# Reading a minibinder interface on an ABM domain-containing protein

The target is an ABM domain-containing protein, and the sequence used here may be a single domain of it. The binding site covers a helix, the loop and strand that follow it, and a nearby loop, mixing hydrophobic and positively charged side chains.

Target sequence: MKQGEKKFVEVCIYEVKPDKVEEFEQLVEQVAKHHRNFPGVLDVRYLKRTHRAVDFSAAKSGKPAIKLTRMPKSATYVLYWELNNPITHGKATKSGLEHFFKAFVRCLLSPPKMILGERIQ

Starting minibinder: GDDDEEDEANEKEAAAALKAALAGNLEPLLGLSDKVLQKLFAIASKLVSKGFKFPSKRAEKIFDLIFLHLFFGGKFDKKSVKKIQKEAQ

Predicted complex (target, then binder):
Amino acid sequence: MKQGEKKFVEVCIYEVKPDKVEEFEQLVEQVAKHHRNFPGVLDVRYLKRTHRAVDFSAAKSGKPAIKLTRMPKSATYVLYWELNNPITHGKATKSGLEHFFKAFVRCLLSPPKMILGERIQ
Amino acid sequence: GDDDEEDEANEKEAAAALKAALAGNLEPLLGLSDKVLQKLFAIASKLVSKGFKFPSKRAEKIFDLIFLHLFFGGKFDKKSVKKIQKEAQ
Repeated sequence: MKQGEKKFVEVCIYEVKPDKVEEFEQLVEQVAKHHRNFPGVLDVRYLKRTHRAVDFSAAKSGKPAIKLTRMPKSATYVLYWELNNPITHGKATKSGLEHFFKAFVRCLLSPPKMILGERIQ
Repeated sequence: GDDDEEDEANEKEAAAALKAALAGNLEPLLGLSDKVLQKLFAIASKLVSKGFKFPSKRAEKIFDLIFLHLFFGGKFDKKSVKKIQKEAQ
């Protein structure tokens, strides 16, 4: 058991109401702090979608992706967080829901898309 | 258009199921289509955003359990409805 433990990962994709972007960004700052302080949470990262990827033309030519200029029907965010095992993930999820669930649902257009897995690199 | 009529019907069905559930009758949740469930999530999100005040603590607990179930992509069957009813007591 000396090689690194397999790290448990959740990825969530959030589709946020355009008029709730500021509220959501303040919310996830608090959620990230809560998660980082929870025993066994190893990493927490949020990203905001700022660029298109629907057409690989720019990347295939070695050019930067096309930046979003306006008017999304939703603002897209991604959570990546990493925990030492699935038991910790269950405990941390319960704790996070107790504190933040209604705040999340105020901001979301749809249920988050979730992937649970192991880090392989 | 045709999509507008279907959306209106789906939204009406979702609203009726939610209203019944808040009154303690979860039967209308059974077998709701994915499109109706999407409308149900949207209605629930709007109610939370507006600070909707529930008629009772039991109604609020039922709402929270329904919304949490939807948040994880769940559909309603007899098992999940029974669990929600038990947990809301």

The 89-residue binder faces this site with its second and third helices. Each step makes one or two changes to the template, meaning the best design so far. All structures and outcomes come from comparing computed predictions, and none is measured.

## 1. S45N and F67G

The binder's Ser45, on helix 2, hydrogen-bonds to the target's Lys17 and the backbone of Val105 and Leu108. On helix 3, Phe67 rests against the target's Phe101 and Val105. This variant's predicted binding is weaker than the template's, so the starting design stays.

The binder can no longer be placed reliably. Asparagine may fit the serine's niche poorly, while glycine removes a side chain and can loosen a helix. Either could be responsible.

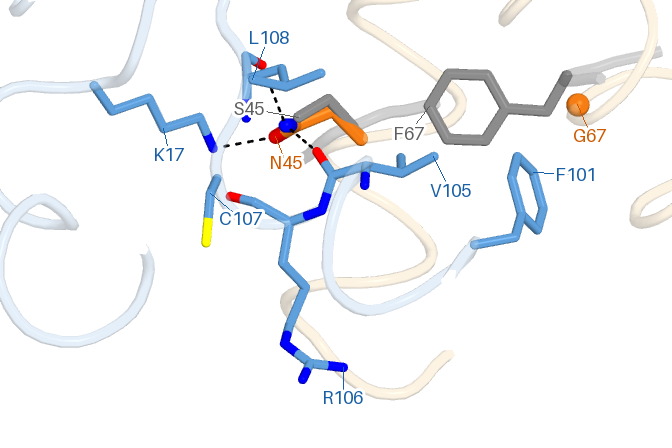
S45N and F67G near the target's Lys17, Phe101, Val105 and Leu108, with old side chains in gray, new ones in orange and target residues in blue. These views use one predicted model apiece and draw its polar contacts as dashes; the description keeps to bonds found in a majority of the models.

## 2. S49D

Ser49, on binder helix 2, hydrogen-bonds to the target's Lys17 and the backbone of Arg106. S49D is predicted to enhance affinity greatly, and the variant becomes the template.

Asp49 trades those bonds for a salt bridge with the target's Lys20. A negative charge probably suits this corner, where two lysines and an arginine gather.

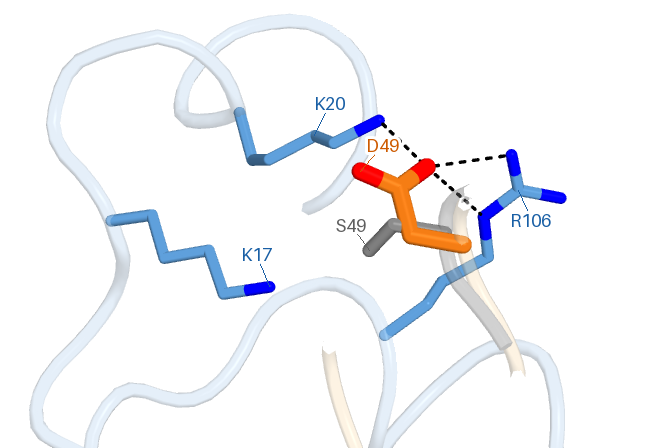
S49D beside the target's Lys17, Lys20 and Arg106.

## 3. K46I and F67P

Lys46, on binder helix 2, only grazes the target's Lys17, while Phe67 lies against the target's Phe101 and Val105. Following these changes, the target is expected to be bound better, and both are carried forward.

Ile46 remains marginal, and Pro67 keeps only the Phe101 contact. The target's Val105 now meets the binder's Phe41, Ser45 and Val48 more closely and loses Phe71. This repacking may help, as may removing a positive charge near Lys17. Proline usually strains a helix, and this pair cannot show whether it helps or is merely tolerated.

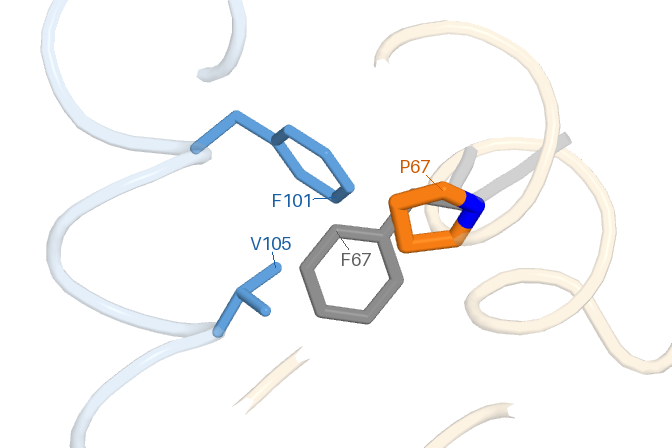
F67P beside the target's Phe101 and Val105.

## 4. F72L

Phe72, on binder helix 3, contacts the target's Thr93, Leu97 and Met114. The variant's computed binding is on par with the template's, and Phe72 stays.

Leu72 just brushes Leu97, while the neighboring Phe71 picks up the target's Leu97 and Leu108, which may offset the loss.

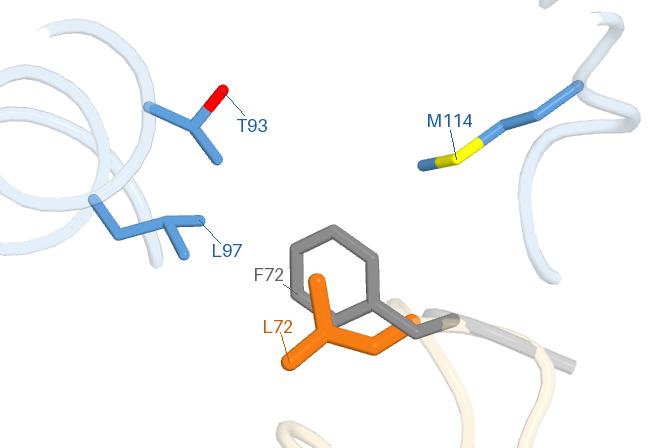
F72L with the target's Thr93, Leu97 and Met114.

## 5. F41Y and L70V

Phe41, on binder helix 2, sits against the target's Val105, Leu108, Ser110 and Pro111. Leu70, on helix 3, hardly reaches that same proline. The pair is modelled as reducing affinity and is dropped.

Tyr41 and Val70 keep the same partners, though the binder's Phe71 loses contact with the target's Phe104. The contacts explain little here. Burying tyrosine's hydroxyl could be costly, as could placing valine in a helix.

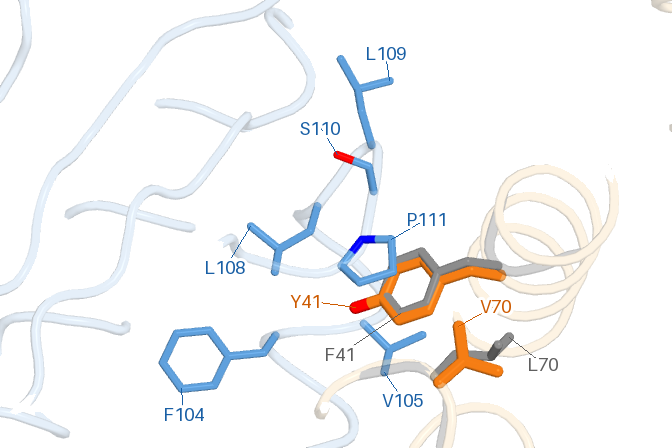
F41Y and L70V near the target's Phe104, Val105 and Leu108 through Pro111.

## 6. D64E and F71L

On binder helix 3, Asp64 forms a salt bridge with the target's Lys102, and Phe71 nestles among the target's Phe101, Phe104, Pro112 and Met114. After these changes, the target is predicted to be bound less well, so the template stands.

Glu64 preserves the salt bridge and also leans on Lys102, but Leu71 loses Phe104 and Met114. That makes the smaller side chain at 71 the likelier cause, though neither change is tested alone.

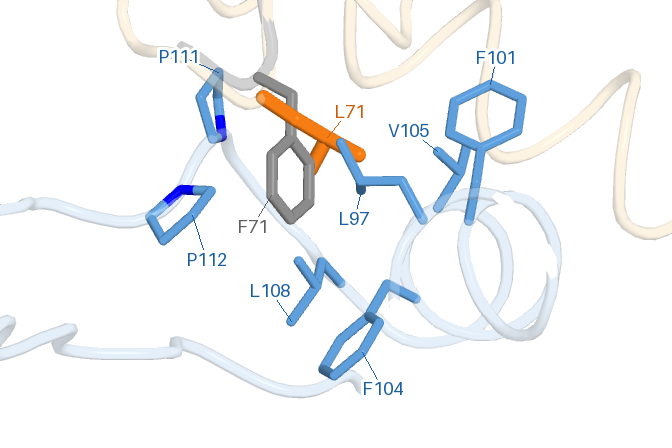
F71L among target residues including Phe101, Phe104 and Pro112.

## 7. F52E

Phe52 lies in a binder loop and makes no consistent contact with the target. Predicted binding for F52E is about level with the template's, and the change is not kept.

Glu52 finds no lasting partner either, which probably explains why so drastic a swap matters so little.

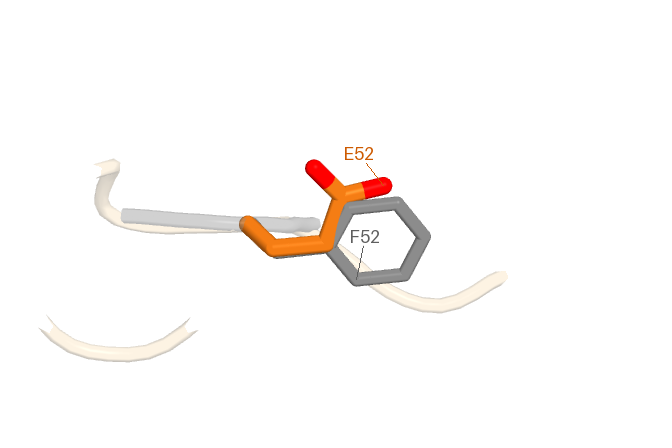
F52E, with no target residue close enough to be drawn.

## 8. A42M and F71Y

Ala42, on binder helix 2, skims the target's Leu109, while Phe71 occupies the target's patch of Phe101, Phe104, Pro112 and Met114. Together the changes sharply reduce predicted affinity, and both are discarded.

No dependable bound arrangement emerges. Methionine may crowd the target's loop, or tyrosine may push a polar hydroxyl into hydrophobic surroundings.

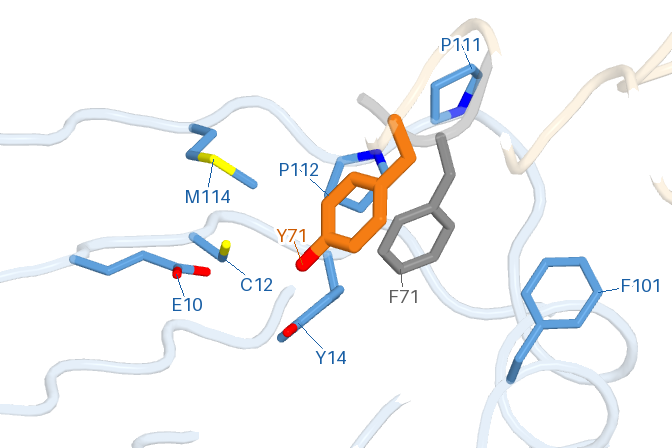
F71Y near target residues including Tyr14, Phe101, Pro112 and Met114.

## 9. F41Y and D49P

The binder's Phe41 covers the target's Val105, Leu108, Ser110 and Pro111, and Asp49 pairs with the target's Lys20 while resting on Arg106. With both replaced, the target is expected to be bound far worse, and the template is unchanged.

The binder's position becomes uncertain. Proline removes the charge that helped in step 2 and may distort helix 2, although Tyr41 could contribute too.

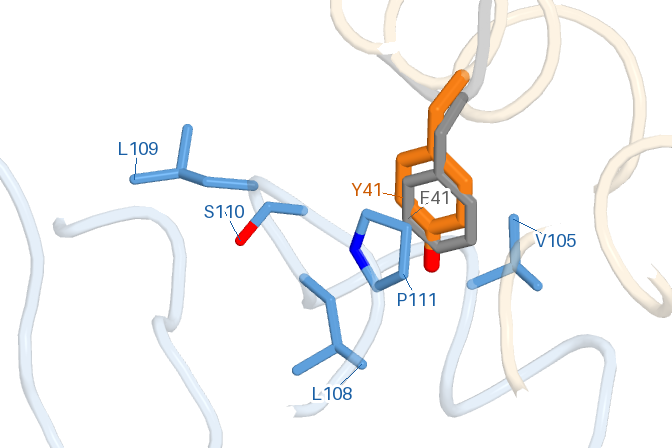
F41Y against the target's Val105 and Leu108 through Pro111.

## 10. S45H and D64A

The binder's Ser45 hydrogen-bonds to the target's Lys17 and the backbone of Val105 and Leu108, while Asp64 pairs with the target's Lys102. This variant's modelled binding is far weaker than the template's, so it is set aside.

The predicted complex is too uncertain to read contacts from. Histidine is plausibly too bulky so near the target's backbone, and alanine cannot form a salt bridge.

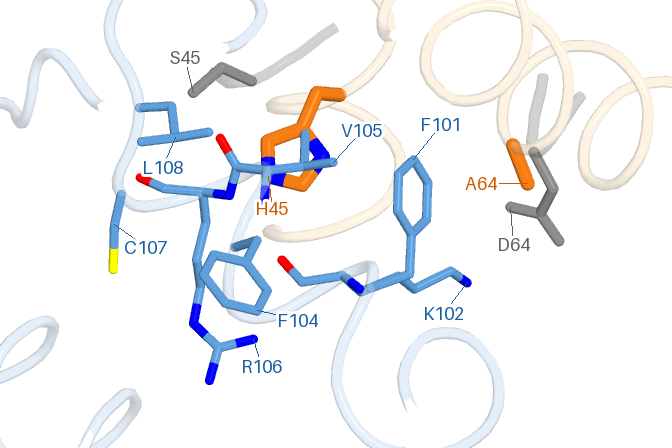
S45H and D64A, laid onto the earlier design's pose, near the target's Lys102, Val105 and Leu108.

## 11. P67L and F71W

On binder helix 3, Pro67 touches only the target's Phe101, while Phe71 meets the target's Phe101, Phe104, Pro112 and Met114. The pair is predicted to enhance affinity, and this variant becomes the template.

Leu67 reaches Val105 as well as Phe101. Trp71 keeps the old ring's partners and adds Val105 and Leu108. Nearby, the binder's Leu68 loses the target's Leu97, and Phe72 loses the target's Thr93. Fuller coverage of the central patch probably outweighs these losses, and replacing proline may steady the helix.

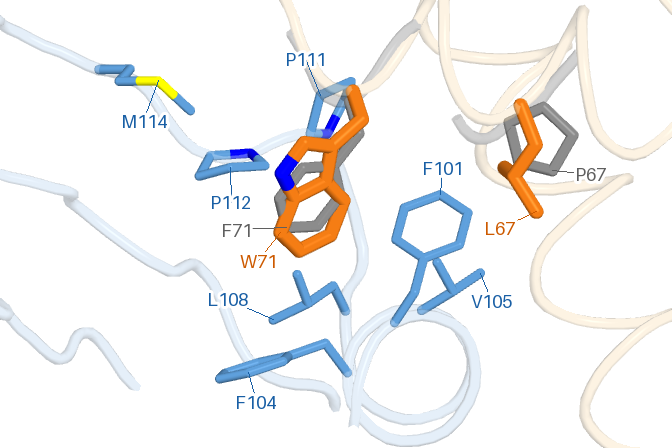
P67L and F71W with the target's Phe101, Phe104, Val105, Leu108, Pro112 and Met114.

## 12. F41G and D64M

The binder's Phe41 now spans the target's Val105 and Leu108 through Pro111, and Asp64 still pairs with the target's Lys102. Following these changes, the target is predicted to be bound much more poorly, and neither is kept.

The binder has no trustworthy placement. Glycine removes the ring covering the loop and methionine removes a complementary charge, so both helices may lose their hold.

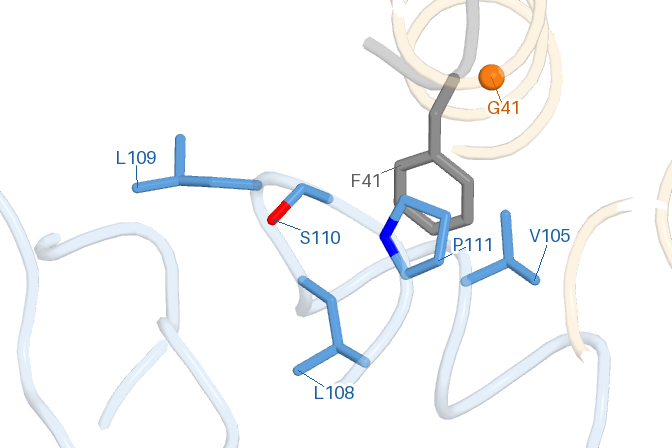
F41G beside the target's Val105 and Leu108 through Pro111.

## 13. W71I

The binder's Trp71 contacts the target's Phe101, Phe104, Val105, Leu108, Pro112 and Met114. The W71I variant's computed binding is weaker than the template's, so tryptophan stays.

Ile71 retains only Phe101, Val105 and Pro112, though the binder's Leu68 regains the target's Leu97. This single change suggests that the breadth of the ring matters, beyond simply being hydrophobic.

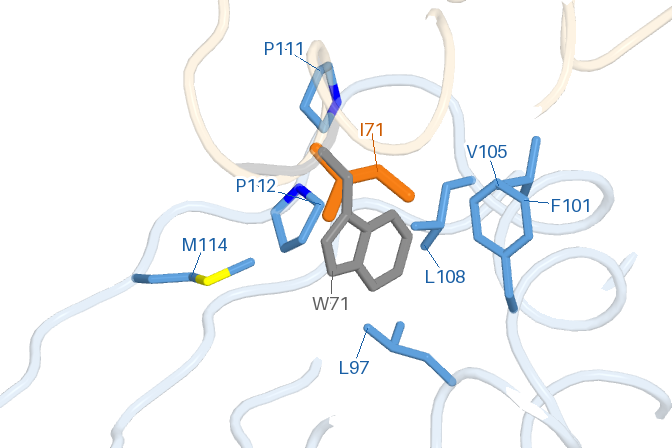
W71I among the target's Leu97, Phe101, Val105, Leu108, Pro112 and Met114.

## 14. V48W and D49Q

On binder helix 2, Val48 tucks against the target's Lys102 and Val105, and Asp49 engages the target's Lys20 and Arg106. The pair brings a large drop in predicted affinity and is not retained.

Trp48 adds the target's Phe101, but Gln49 makes only glancing contacts and no salt bridge. The binder also loses Ser45's hydrogen bond to Leu108, Asp64's salt bridge to Lys102 and Leu67's contact with Val105. Tryptophan may wedge the surfaces apart, compounding the lost charge.

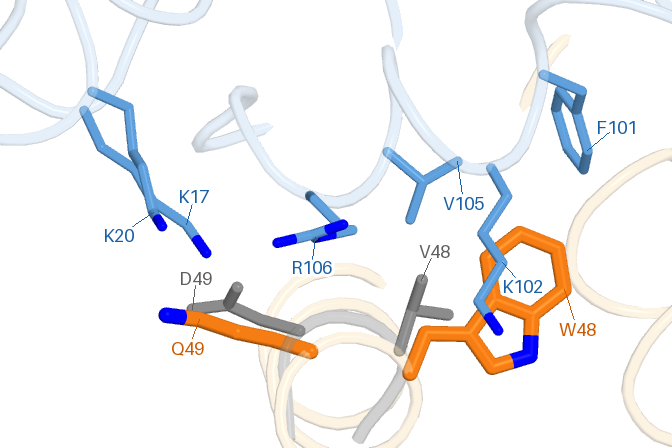
V48W and D49Q near the target's Lys20, Phe101, Lys102, Val105 and Arg106.

## 15. V48L and D64Q

The binder's Val48 and Asp64 both meet the target's Lys102, the aspartate through a salt bridge, and Val48 also touches the target's Val105. After these changes, the target is expected to be bound less well, and the template holds.

Leu48 keeps only Val105, and Gln64 scarcely reaches Phe101 and Lys102. A looser grip on Lys102 is a plausible cause, and both changes contribute to that loosening.

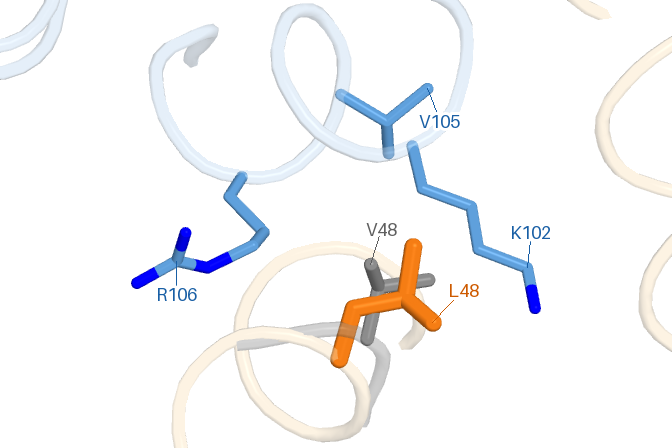
V48L with the target's Lys102, Val105 and Arg106.

## 16. D49W and D64W

The binder's Asp49 and Asp64 form salt bridges with the target's Lys20 and Lys102, respectively. This variant's predicted binding is far weaker than the template's, and it is dropped.

Trp49 lies against Lys20 and Arg106, and Trp64 against Phe101, Lys102 and Val105. The binder's Trp71 exchanges the target's Val105 for Tyr14, and Phe72 regains the target's Thr93. Both salt bridges are gone, and the added bulk apparently cannot replace them.

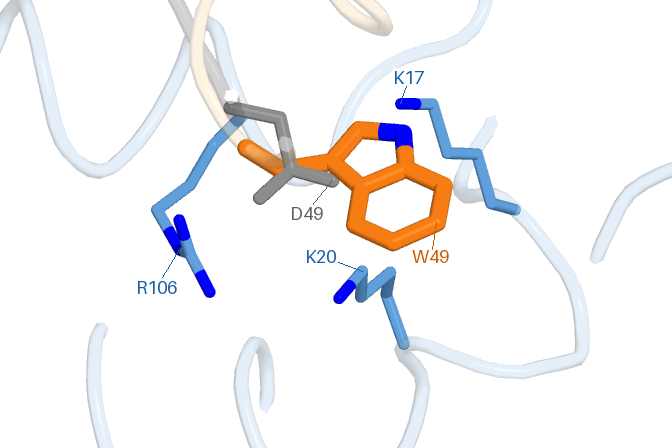
D49W beside the target's Lys17, Lys20 and Arg106.

## The best design of the series

The template from step 11 ranks highest, with predicted binding far stronger than the start's. It carries K46I, S49D, F67L (by way of proline) and F71W, and its interface is modelled with confidence.

Final sequence: GDDDEEDEANEKEAAAALKAALAGNLEPLLGLSDKVLQKLFAIASILVDKGFKFPSKRAEKIFDLILLHLWFGGKFDKKSVKKIQKEAQ

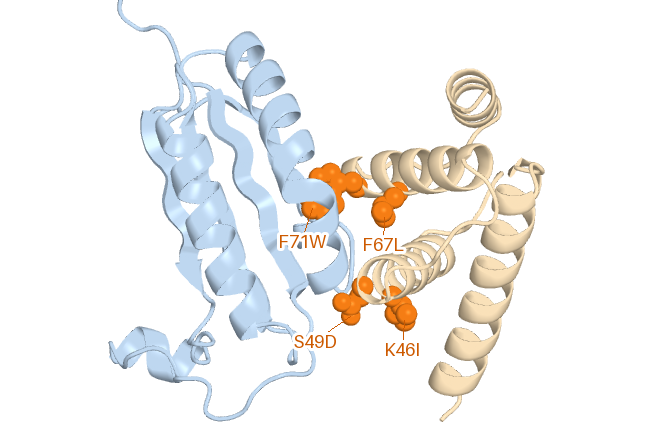
The whole final complex, with the target in pale blue, the binder in pale orange and side chains that differ from the start as orange spheres.

## What this target wants from a binder

The predictions favor a well-covered hydrophobic center flanked by acidic side chains. At the center, binder position 71 does best with tryptophan, which stretches from the target's Phe101 to Met114, supported by Leu67 and Leu68. Phe41 covers the target's loop from Leu108 to Pro111.

On the flanks, the predictions favor aspartate at binder positions 49 and 64, facing the target's Lys20 and Lys102. Position 49 has the clearest evidence, since S49D is tested alone. Compact residues appear to suit the close approach of helix 2, with Ser45 hydrogen-bonding to the target's backbone and Val48 beside it.

The predictions argue against shrinking position 71, removing either negative charge, enlarging 45 or 48, putting glycine at 41, or using tyrosine at 41 or 71. Apart from W71I, these warnings rest on paired changes and are less certain individually. The binder's periphery looks more forgiving, as leucine at 72 or glutamate at 52 leaves predicted binding about the same.